A leucine on one of the target's helices lay at the heart of this site, with both framework and loop residues of the nanobody gathered around it. The target was a sulfotransferase family 2 domain-containing protein from Gammaproteobacteria, possibly just one domain of it.

Target sequence: MKLKHQVPKCASYHGILFIHIPKAAGSKVSLDLYGSQIGHKKAKDYYFNDHSSFCLVPTFTIVREPIDRFLSAYNFLTSGGLSKKDRDFNREVLSKCSSVNEFIEKEMSVNSLNVYKVPHFESQYEYVYSRGTLLVDFVFKLEDLVEGKISISDVFNLRREINFSDIKNRSKEKKFSHADLTEKSIHTLKEFYHKDYEVFAYDK

Starting nanobody: EVQLVESGGGLVQTGDSLRLSCAASGSTFSPKTMAWFRQAPGKQRELVARVFPGLPPTYADFAKVRFTISRDTAKQTVYLQMSSLRPEDTAVYYCAVQILRDSYWGQGTQVTVSS

Predicted starting complex, target first:
């Protein structure tokens, strides 16, 4: 029995499955949809281990501009994160770098195994693709949702409103921003996240 | 109790067409998803096509040119029009529907495509 990778019953009940990519603004979405968190399982985990159930509910994800997402992850982890694993990563990896630019140079530029000790820096591509095939039915850009250009509730005819106004307000409290990244660091992140830029049609 | 009645399978030649149908009955609630899956001998069951409420149909890669799914909401029936059939399409074809939080499956209908 593969209980670990089964489609959550709350997703089946509500008739929609959210693939929650870390740091792409999904925690509020899960609460609004389900009244609970559903974790950060990749679409392929359901696809290969609970295929029939996965295919019977419409699926969506929210993606974010990759450098903005990187900065969100960096700010979250350097502030202590949430879990013991996050705090260990901060202590063992981040605190040993003098700056965000040094972290990018030492770890991101060489695709270090350290990058994957936490889920927050992995490409969004890996959450919703397998071997070049998109496994979710809809991909929403966070930027479009925040600006009100598209509504998840309208696409799926949901009774429940998913509100992005709180996310807009929180983005103003960043400790680290684009201004802290050198041109070399920006280039490195764009190379690291090249699949995100390509398949989600973000401007490089 | 929910019942799914599949029909339309059979033995055909390469290049032939078949239309499968599946009628859902026994529930006061309409199905959300209606879908076709198939299982070839020695292989795992795989999605062929599906229809969600208010959304366009989606297809597996092997199906998107040659197969068409449609539904008749009034009859609670889903169809699979299969064209240009090939021997590799030989499988048991299963209808599946989702009503509320549960999924329901037909007994399957055999499609055999000879060379």
């Amino acid at each position: 029995m593969k209980l670990k990778h089964q489609v959550p019953k709350c997703a089946s009940y509500h008739g929609i499955l959210f693939i929650h990519i870390p740091k792409a603004a999904g925690s509020k979405v899960s609460l609004d949809l389900y009244g609970s968190q559903i974790g950060h399982k990749k679409a392929k985990d359901y696809y290969f281990n609970d295929h029939s159930s996965f295919c019977l509910v419409p699926t969506f994800t929210i993606v974010r501009e990759p450098i903005d997402r990187f900065l969100s992850a960096y700010n979250f982890l350097t502030s202590g994160g949430l879990s013991k694993k996050d705090r260990d990563f901060n202590r063992e990896v981040l605190s040993k770098c003098s700056s965000v630019n040094e972290f990018i140079e030492k770890e991101m530029s060489v695709n270090s195994l350290n990058v994957y000790k936490v889920p927050h820096f992995e490409s969004q591509y890996e959450y919703v693709y397998s071997r070049g095939t998109l496994l979710v039915d809809f991909v929403f850009k966070l930027e479009d949702l925040v600006e009100g250009k598209i509504s998840i509730s309208d696409v799926f005819n949901l009774r429940r409103e998913i509100n992005f106004s709180d996310i807009k307000n929180r983005s103003k409290e960043k400790k680290f921003s684009h201004a802290d990244l050198t041109e070399k660091s920006i280039h490195t992140l764009k190379e690291f996240y090249h699949k995100d830029y390509e398949v989600f049609a973000y401007d490089k | 109790e929910v019942q799914l009645v599949e029909s339309g399978g059979g033995l055909v030649q390469t290049g032939d067409s078949l239309r499968l149908s599946c009628a859902a009955s026994g529930s006061t609630f309409s199905p959300k998803t209606m879908a076709w899956f198939r299982q070839a001998p020695g292989k795992q069951r795989e999605l062929v096509a599906r229809v969600f409420p208010g959304l366009p149909p989606t297809y597996a890669d092997f199906a998107k040119v040659r197969f068409t799914i449609s539904r008749d909401t009034a009859k609670q029936t889903v169809y699979l029009q299969m064209s240009s059939l090939r021997p590799e399409d030989t499988a048991v074809y299963y209808c599946a529907v989702q009503i509320l939080r549960d999924s329901y499956w037909g007994q399957g209908t055999q499609v055999t495509v000879s060379s």

All structures and effects described here came from computation, not from experiment. Residues are numbered sequentially along each chain, not by an antibody scheme.

That leucine, the target's Leu56, was contacted by the binder's Thr33, Phe37 and Ala96. The binder's CDR2 extended over the target's Cys55, Val57, Pro58 and Asp137 toward Phe138 and Phe156, while its CDR3 lay near the target's Ser12 and Tyr13. Each candidate carried one edit to the binder and was compared with the baseline, the best design up to that point.

The first candidate changed Arg50 to Phe in CDR2. The arginine had rested against the target's Cys55, hydrogen-bonded to its backbone and formed a salt bridge with Asp137. This edit was expected to reduce affinity sharply. No reliable pose emerged, so the new contacts could not be read. A phenyl ring has neither a charge nor a hydrogen-bond donor, and it probably left the target's polar groups without a partner.

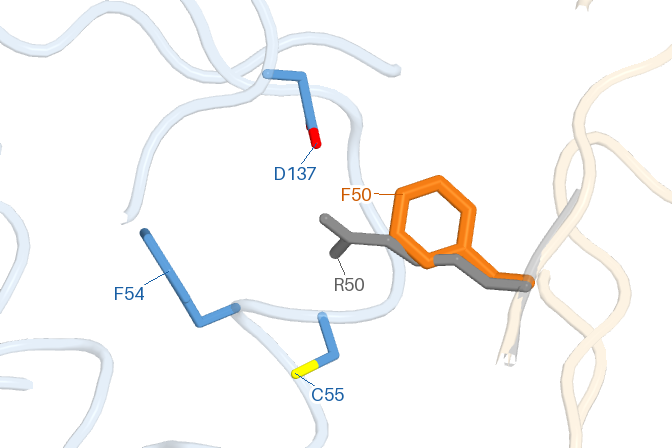
Arg50 to Phe, overlaid on the earlier design's pose, with the old side chain in gray, the new one in orange and the target's Phe54, Cys55 and Asp137 in blue. Throughout, dashed lines are the polar contacts of just the one model drawn; the description keeps to bonds found in a majority of the models.

Ala96, at the base of CDR3, had set its methyl group against the target's Leu56. Changing Ala96 to Ile was expected to reduce affinity. The isoleucine still met Leu56, and the binder's Leu55 picked up the target's Pro58. With no contact lost, the cause was uncertain, but a branched side chain may have crowded a space that alanine already filled well.

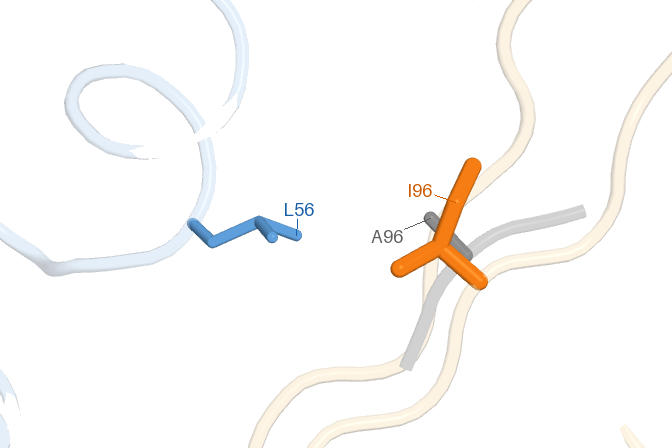
Ala96 to Ile, shown with the target's Leu56.

Further along CDR3 came Ser103 to Gly, at a residue that had only grazed the target's Leu56. Lower affinity was predicted. Glycine grazed Leu56 too, and the binder's Arg101 gained a contact with the target's Ser12. These contacts did not explain the decline, though glycine might have loosened a stretch of loop that needed to hold its shape.

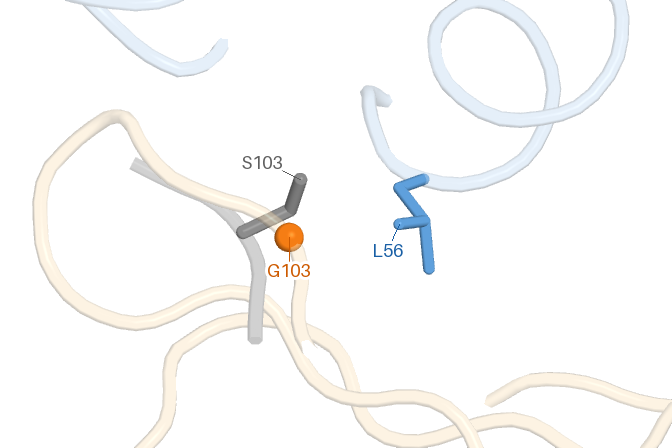
Ser103 to Gly, near the target's Leu56.

The next candidate changed Pro53 to Arg in CDR2, where the proline had made no consistent contact with the target. The edit was expected to enhance affinity, and this candidate became the baseline, carrying Arg53 forward. The arginine found no lasting partner either. Any benefit was presumably indirect, perhaps from releasing proline's constraint on the loop backbone or from adding positive charge.

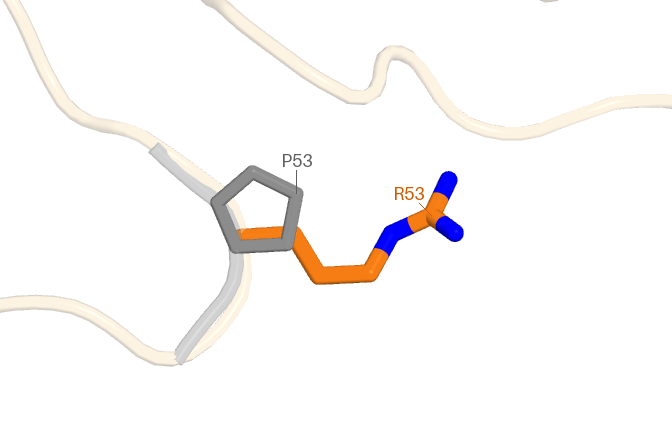
Pro53 to Arg, with no target residue close enough to be drawn.

In CDR3, Arg101 had leaned on the target's Tyr13. With Arg101 to Ser, affinity was expected to stay about the same, and the baseline was retained. Serine touched both Ser12 and Tyr13. Elsewhere, the binder's Lys32 gained a hydrogen bond to the Tyr13 backbone, while its Arg50 stopped packing against the target's Cys55. The long, charged side chain at position 101 appeared to be dispensable.

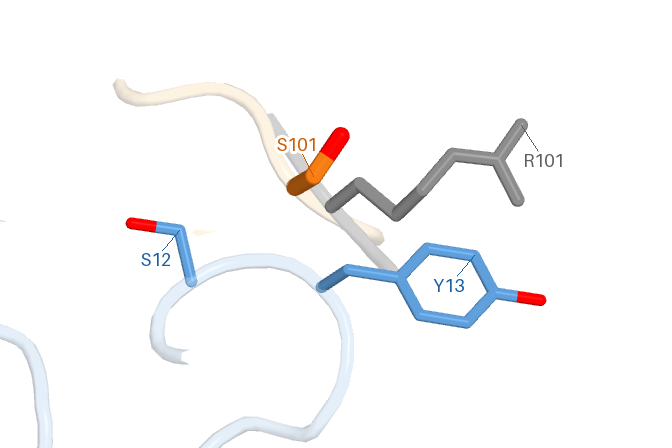
Arg101 to Ser, beside the target's Ser12 and Tyr13.

The binder's Phe52, in CDR2, had covered the target's Val57 and Pro58. An edit of Phe52 to Leu was expected to weaken binding. Leucine kept Pro58 and touched Asp137 but no longer reached Val57, while the binder's Trp105 gained contact with the target's Leu56. A smaller, branched group probably covered this nonpolar patch less well than a flat ring.

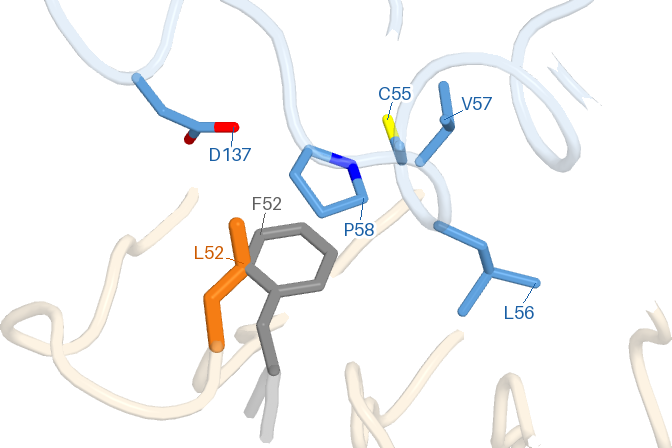
Phe52 to Leu, with the target's Cys55, Leu56, Val57, Pro58 and Asp137.

Thr33 to Trp altered a CDR1 residue that had both nestled against the target's Leu56 and hydrogen-bonded to its backbone. A large loss of affinity was predicted. The candidate could not be placed on the target with confidence. The likely difficulty was that a bulky indole could neither fit the threonine's space nor stand in for its hydroxyl.

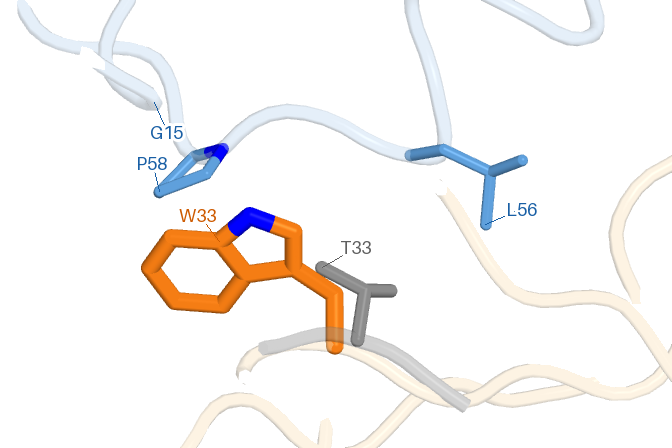
Thr33 to Trp, with the target's Gly15, Leu56 and Pro58.

Another candidate changed Phe52 to Arg, replacing the ring that lay over the target's Val57 and Pro58. This was expected to reduce affinity. The arginine nevertheless hydrogen-bonded to the target's backbone at Cys55, Leu56 and Val57, lay against Pro58 and Asp137, and formed a salt bridge with Asp137. The binder's Leu55 traded the target's Phe138 for Asp137, and its Arg101 bonded to the Tyr13 backbone. Polar groups give up water when they are buried, so the new bonds may not have repaid that cost and the loss of nonpolar packing.

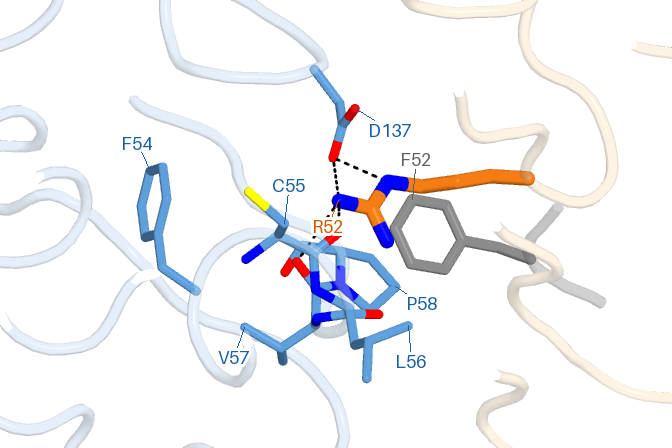
Phe52 to Arg, with the target's Phe54, Cys55, Leu56, Val57, Pro58 and Asp137.

The binder's Leu55, also in CDR2, had sat against the target's Phe138 and Phe156. For Leu55 to Ile, the expectation was much lower affinity. Isoleucine kept both aromatic partners and added Pro58. The binder's Lys32 bonded to the target's Tyr13 backbone, and its framework Leu47 lost a backbone hydrogen bond to the target's His51. The contacts did not account for so large a drop. Isoleucine branches closer to the backbone than leucine, which may have strained the loop or shifted its fit.

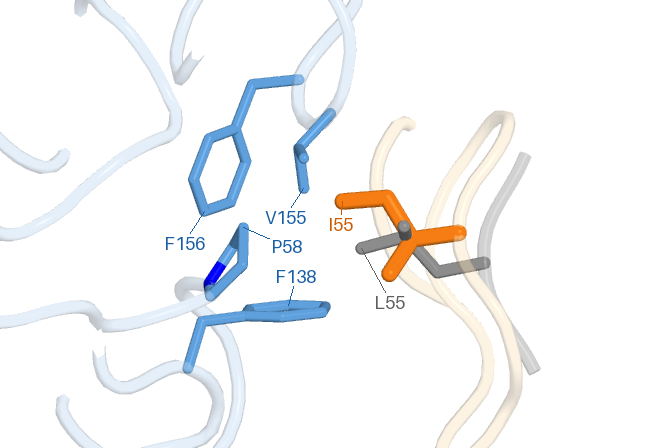
Leu55 to Ile, with the target's Pro58, Phe138, Val155 and Phe156.

Phe52 to Trp put a larger aromatic group in place of the ring contacting the target's Val57 and Pro58. Affinity was expected to fall steeply. Tryptophan retained both partners and added Asp137. Again the binder's Lys32 gained the bond to Tyr13 and its Leu47 lost the bond to His51. The indole may have been too large to let the rest of the binder settle. Together with leucine and arginine, it suggested a surface closely matched to phenylalanine.

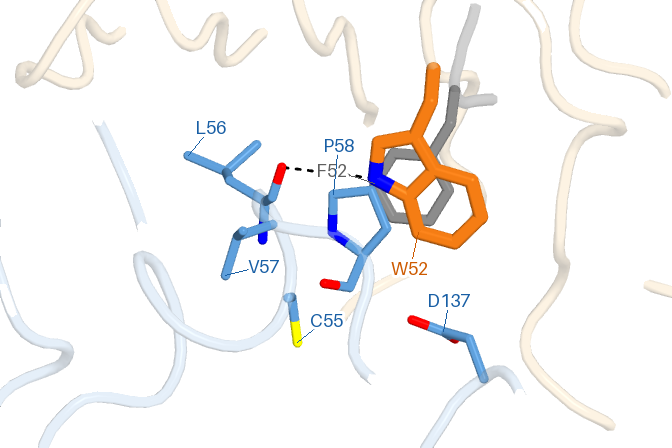
Phe52 to Trp, with the target's Cys55, Leu56, Val57, Pro58 and Asp137.

In CDR3, Leu100 had only brushed the target's Ser12. Changing Leu100 to Tyr was expected to leave affinity essentially unchanged, so the baseline stood. The tyrosine made no persistent contact with the target, suggesting that its extra surface lay outside the interface.

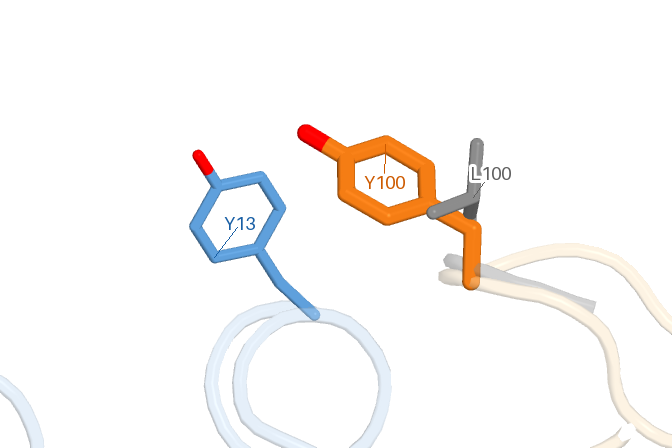
Leu100 to Tyr, shown with the target's Tyr13.

Arg50 to Lys edited the residue that engaged the target's Cys55 and Asp137. Little change in affinity was expected, and the edit was not carried forward. Lysine preserved the backbone hydrogen bond and the salt bridge, though not the packing against Cys55. The binder's Phe52 exchanged the target's Val57 for Phe156, and its Asp61 hydrogen-bonded to the target's Thr133. Set beside the phenylalanine result, this implied that position 50 needed a positively charged donor, with some freedom in its shape.

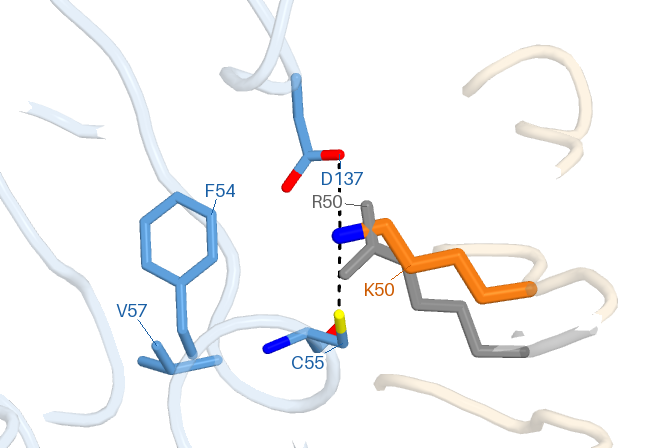
Arg50 to Lys, with the target's Phe54, Cys55, Val57 and Asp137.

The candidate with Leu100 to Ser replaced the side chain that skimmed the target's Ser12. Predicted affinity was about level with the baseline, which stayed in place. Like tyrosine, serine had no regular partner on the target. Tolerance of both a large ring and a small polar group suggested that this position contributed little.

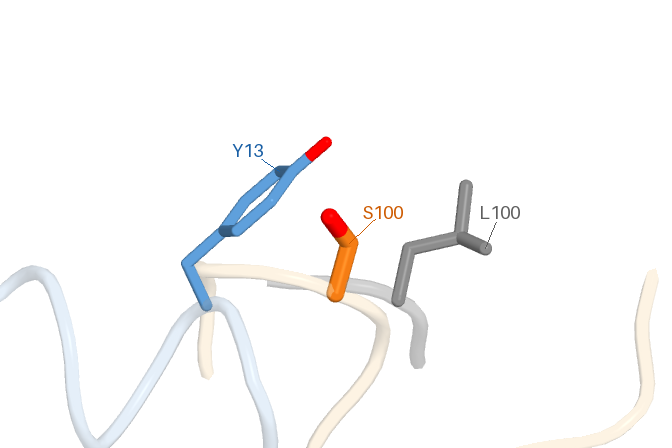
Leu100 to Ser, shown with the target's Tyr13.

Thr33 to Asn changed the residue that packed and hydrogen-bonded at the target's Leu56. It was expected to reduce affinity greatly. Asparagine kept the backbone hydrogen bond but lost the packing, while the binder's Gln98 bonded to the target's Ser12 backbone. The hydrogen bond alone seemed insufficient without threonine's compact shape and methyl group.

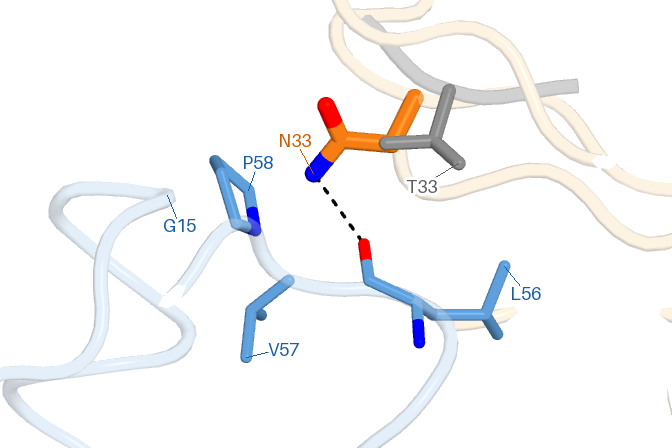
Thr33 to Asn, with the target's Gly15, Leu56, Val57 and Pro58.

Arg101 to Gly removed the CDR3 side chain that had rested on the target's Tyr13. This candidate was expected to have enhanced affinity and became the baseline, carrying Gly101 along with Arg53. Glycine made only glancing contact with Ser12 and Tyr13, and the binder's Leu47 lost its bond to the target's His51, so that bond was apparently not essential. No new contact explained the gain. Since serine had been neutral here, glycine's backbone freedom, or its complete lack of a side chain, may have let the loop sit more comfortably.

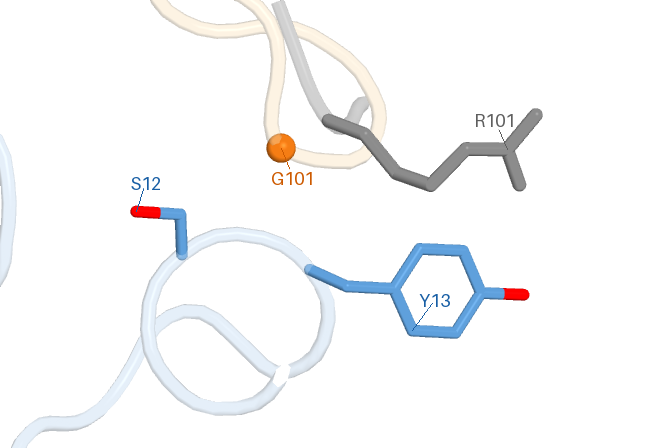
Arg101 to Gly, beside the target's Ser12 and Tyr13.

Thr33 to Ile swapped the threonine that lay against the target's Leu56 and bonded to its backbone for another beta-branched residue. A severe reduction in affinity was expected. Isoleucine contacted Leu56, Val57 and Pro58 but made no hydrogen bond, and the binder's Phe52 lost its hold on Leu56 and Val57. The binder's Gln98 met the target's Ser12, and its Asp102 formed a salt bridge with the target's Lys9. Asparagine had kept only the bond and isoleucine only the packing, so this position probably needed both, in a small volume.

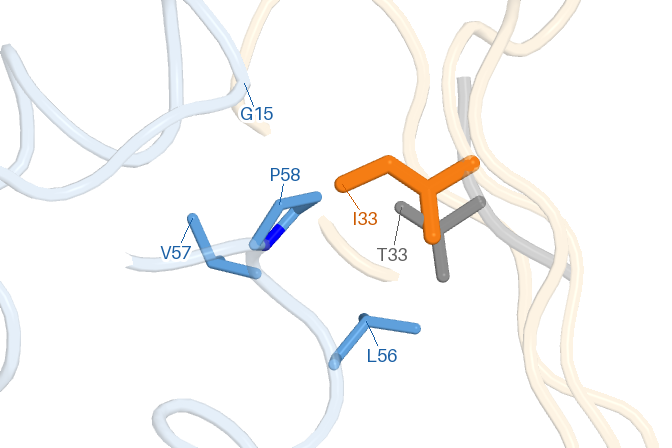
Thr33 to Ile, with the target's Gly15, Leu56, Val57 and Pro58.

The best design overall combined Pro53 to Arg with Arg101 to Gly. It was expected to have much higher affinity than the starting nanobody, although its modelled interface was only moderately confident.

Final nanobody: EVQLVESGGGLVQTGDSLRLSCAASGSTFSPKTMAWFRQAPGKQRELVARVFRGLPPTYADFAKVRFTISRDTAKQTVYLQMSSLRPEDTAVYYCAVQILGDSYWGQGTQVTVSS

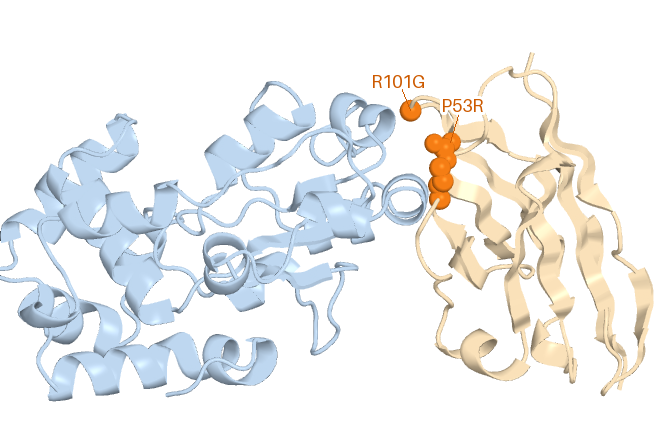
The whole final complex, with the target in pale blue, the binder in pale orange and the side chains that differ from the start as orange spheres.

The predictions favored a close fit around the target's Leu56, with a threonine at binder position 33 to supply both packing and a hydrogen bond, and a small alanine at 96. They favored arginine or lysine at binder position 50 for the target's Cys55 backbone and Asp137, phenylalanine at 52 over Val57 and Pro58, and leucine at 55 against Phe138 and Phe156. In the final model, the framework's Phe37, Leu47 and Trp105 supported this core along the target helix bearing Ser52, Cys55 and Leu56, and the binder's Lys32 bonded to the target's His14 backbone, although none of these was edited.

At the binder's margins, the predictions preferred arginine to proline at 53, glycine at 101 and serine to glycine at 103, while position 100 was tolerant. They argued against adding bulk near the target's Leu56, removing the charged donor facing Asp137, or reshaping the nonpolar side chains of CDR2, even when the replacement made more contacts.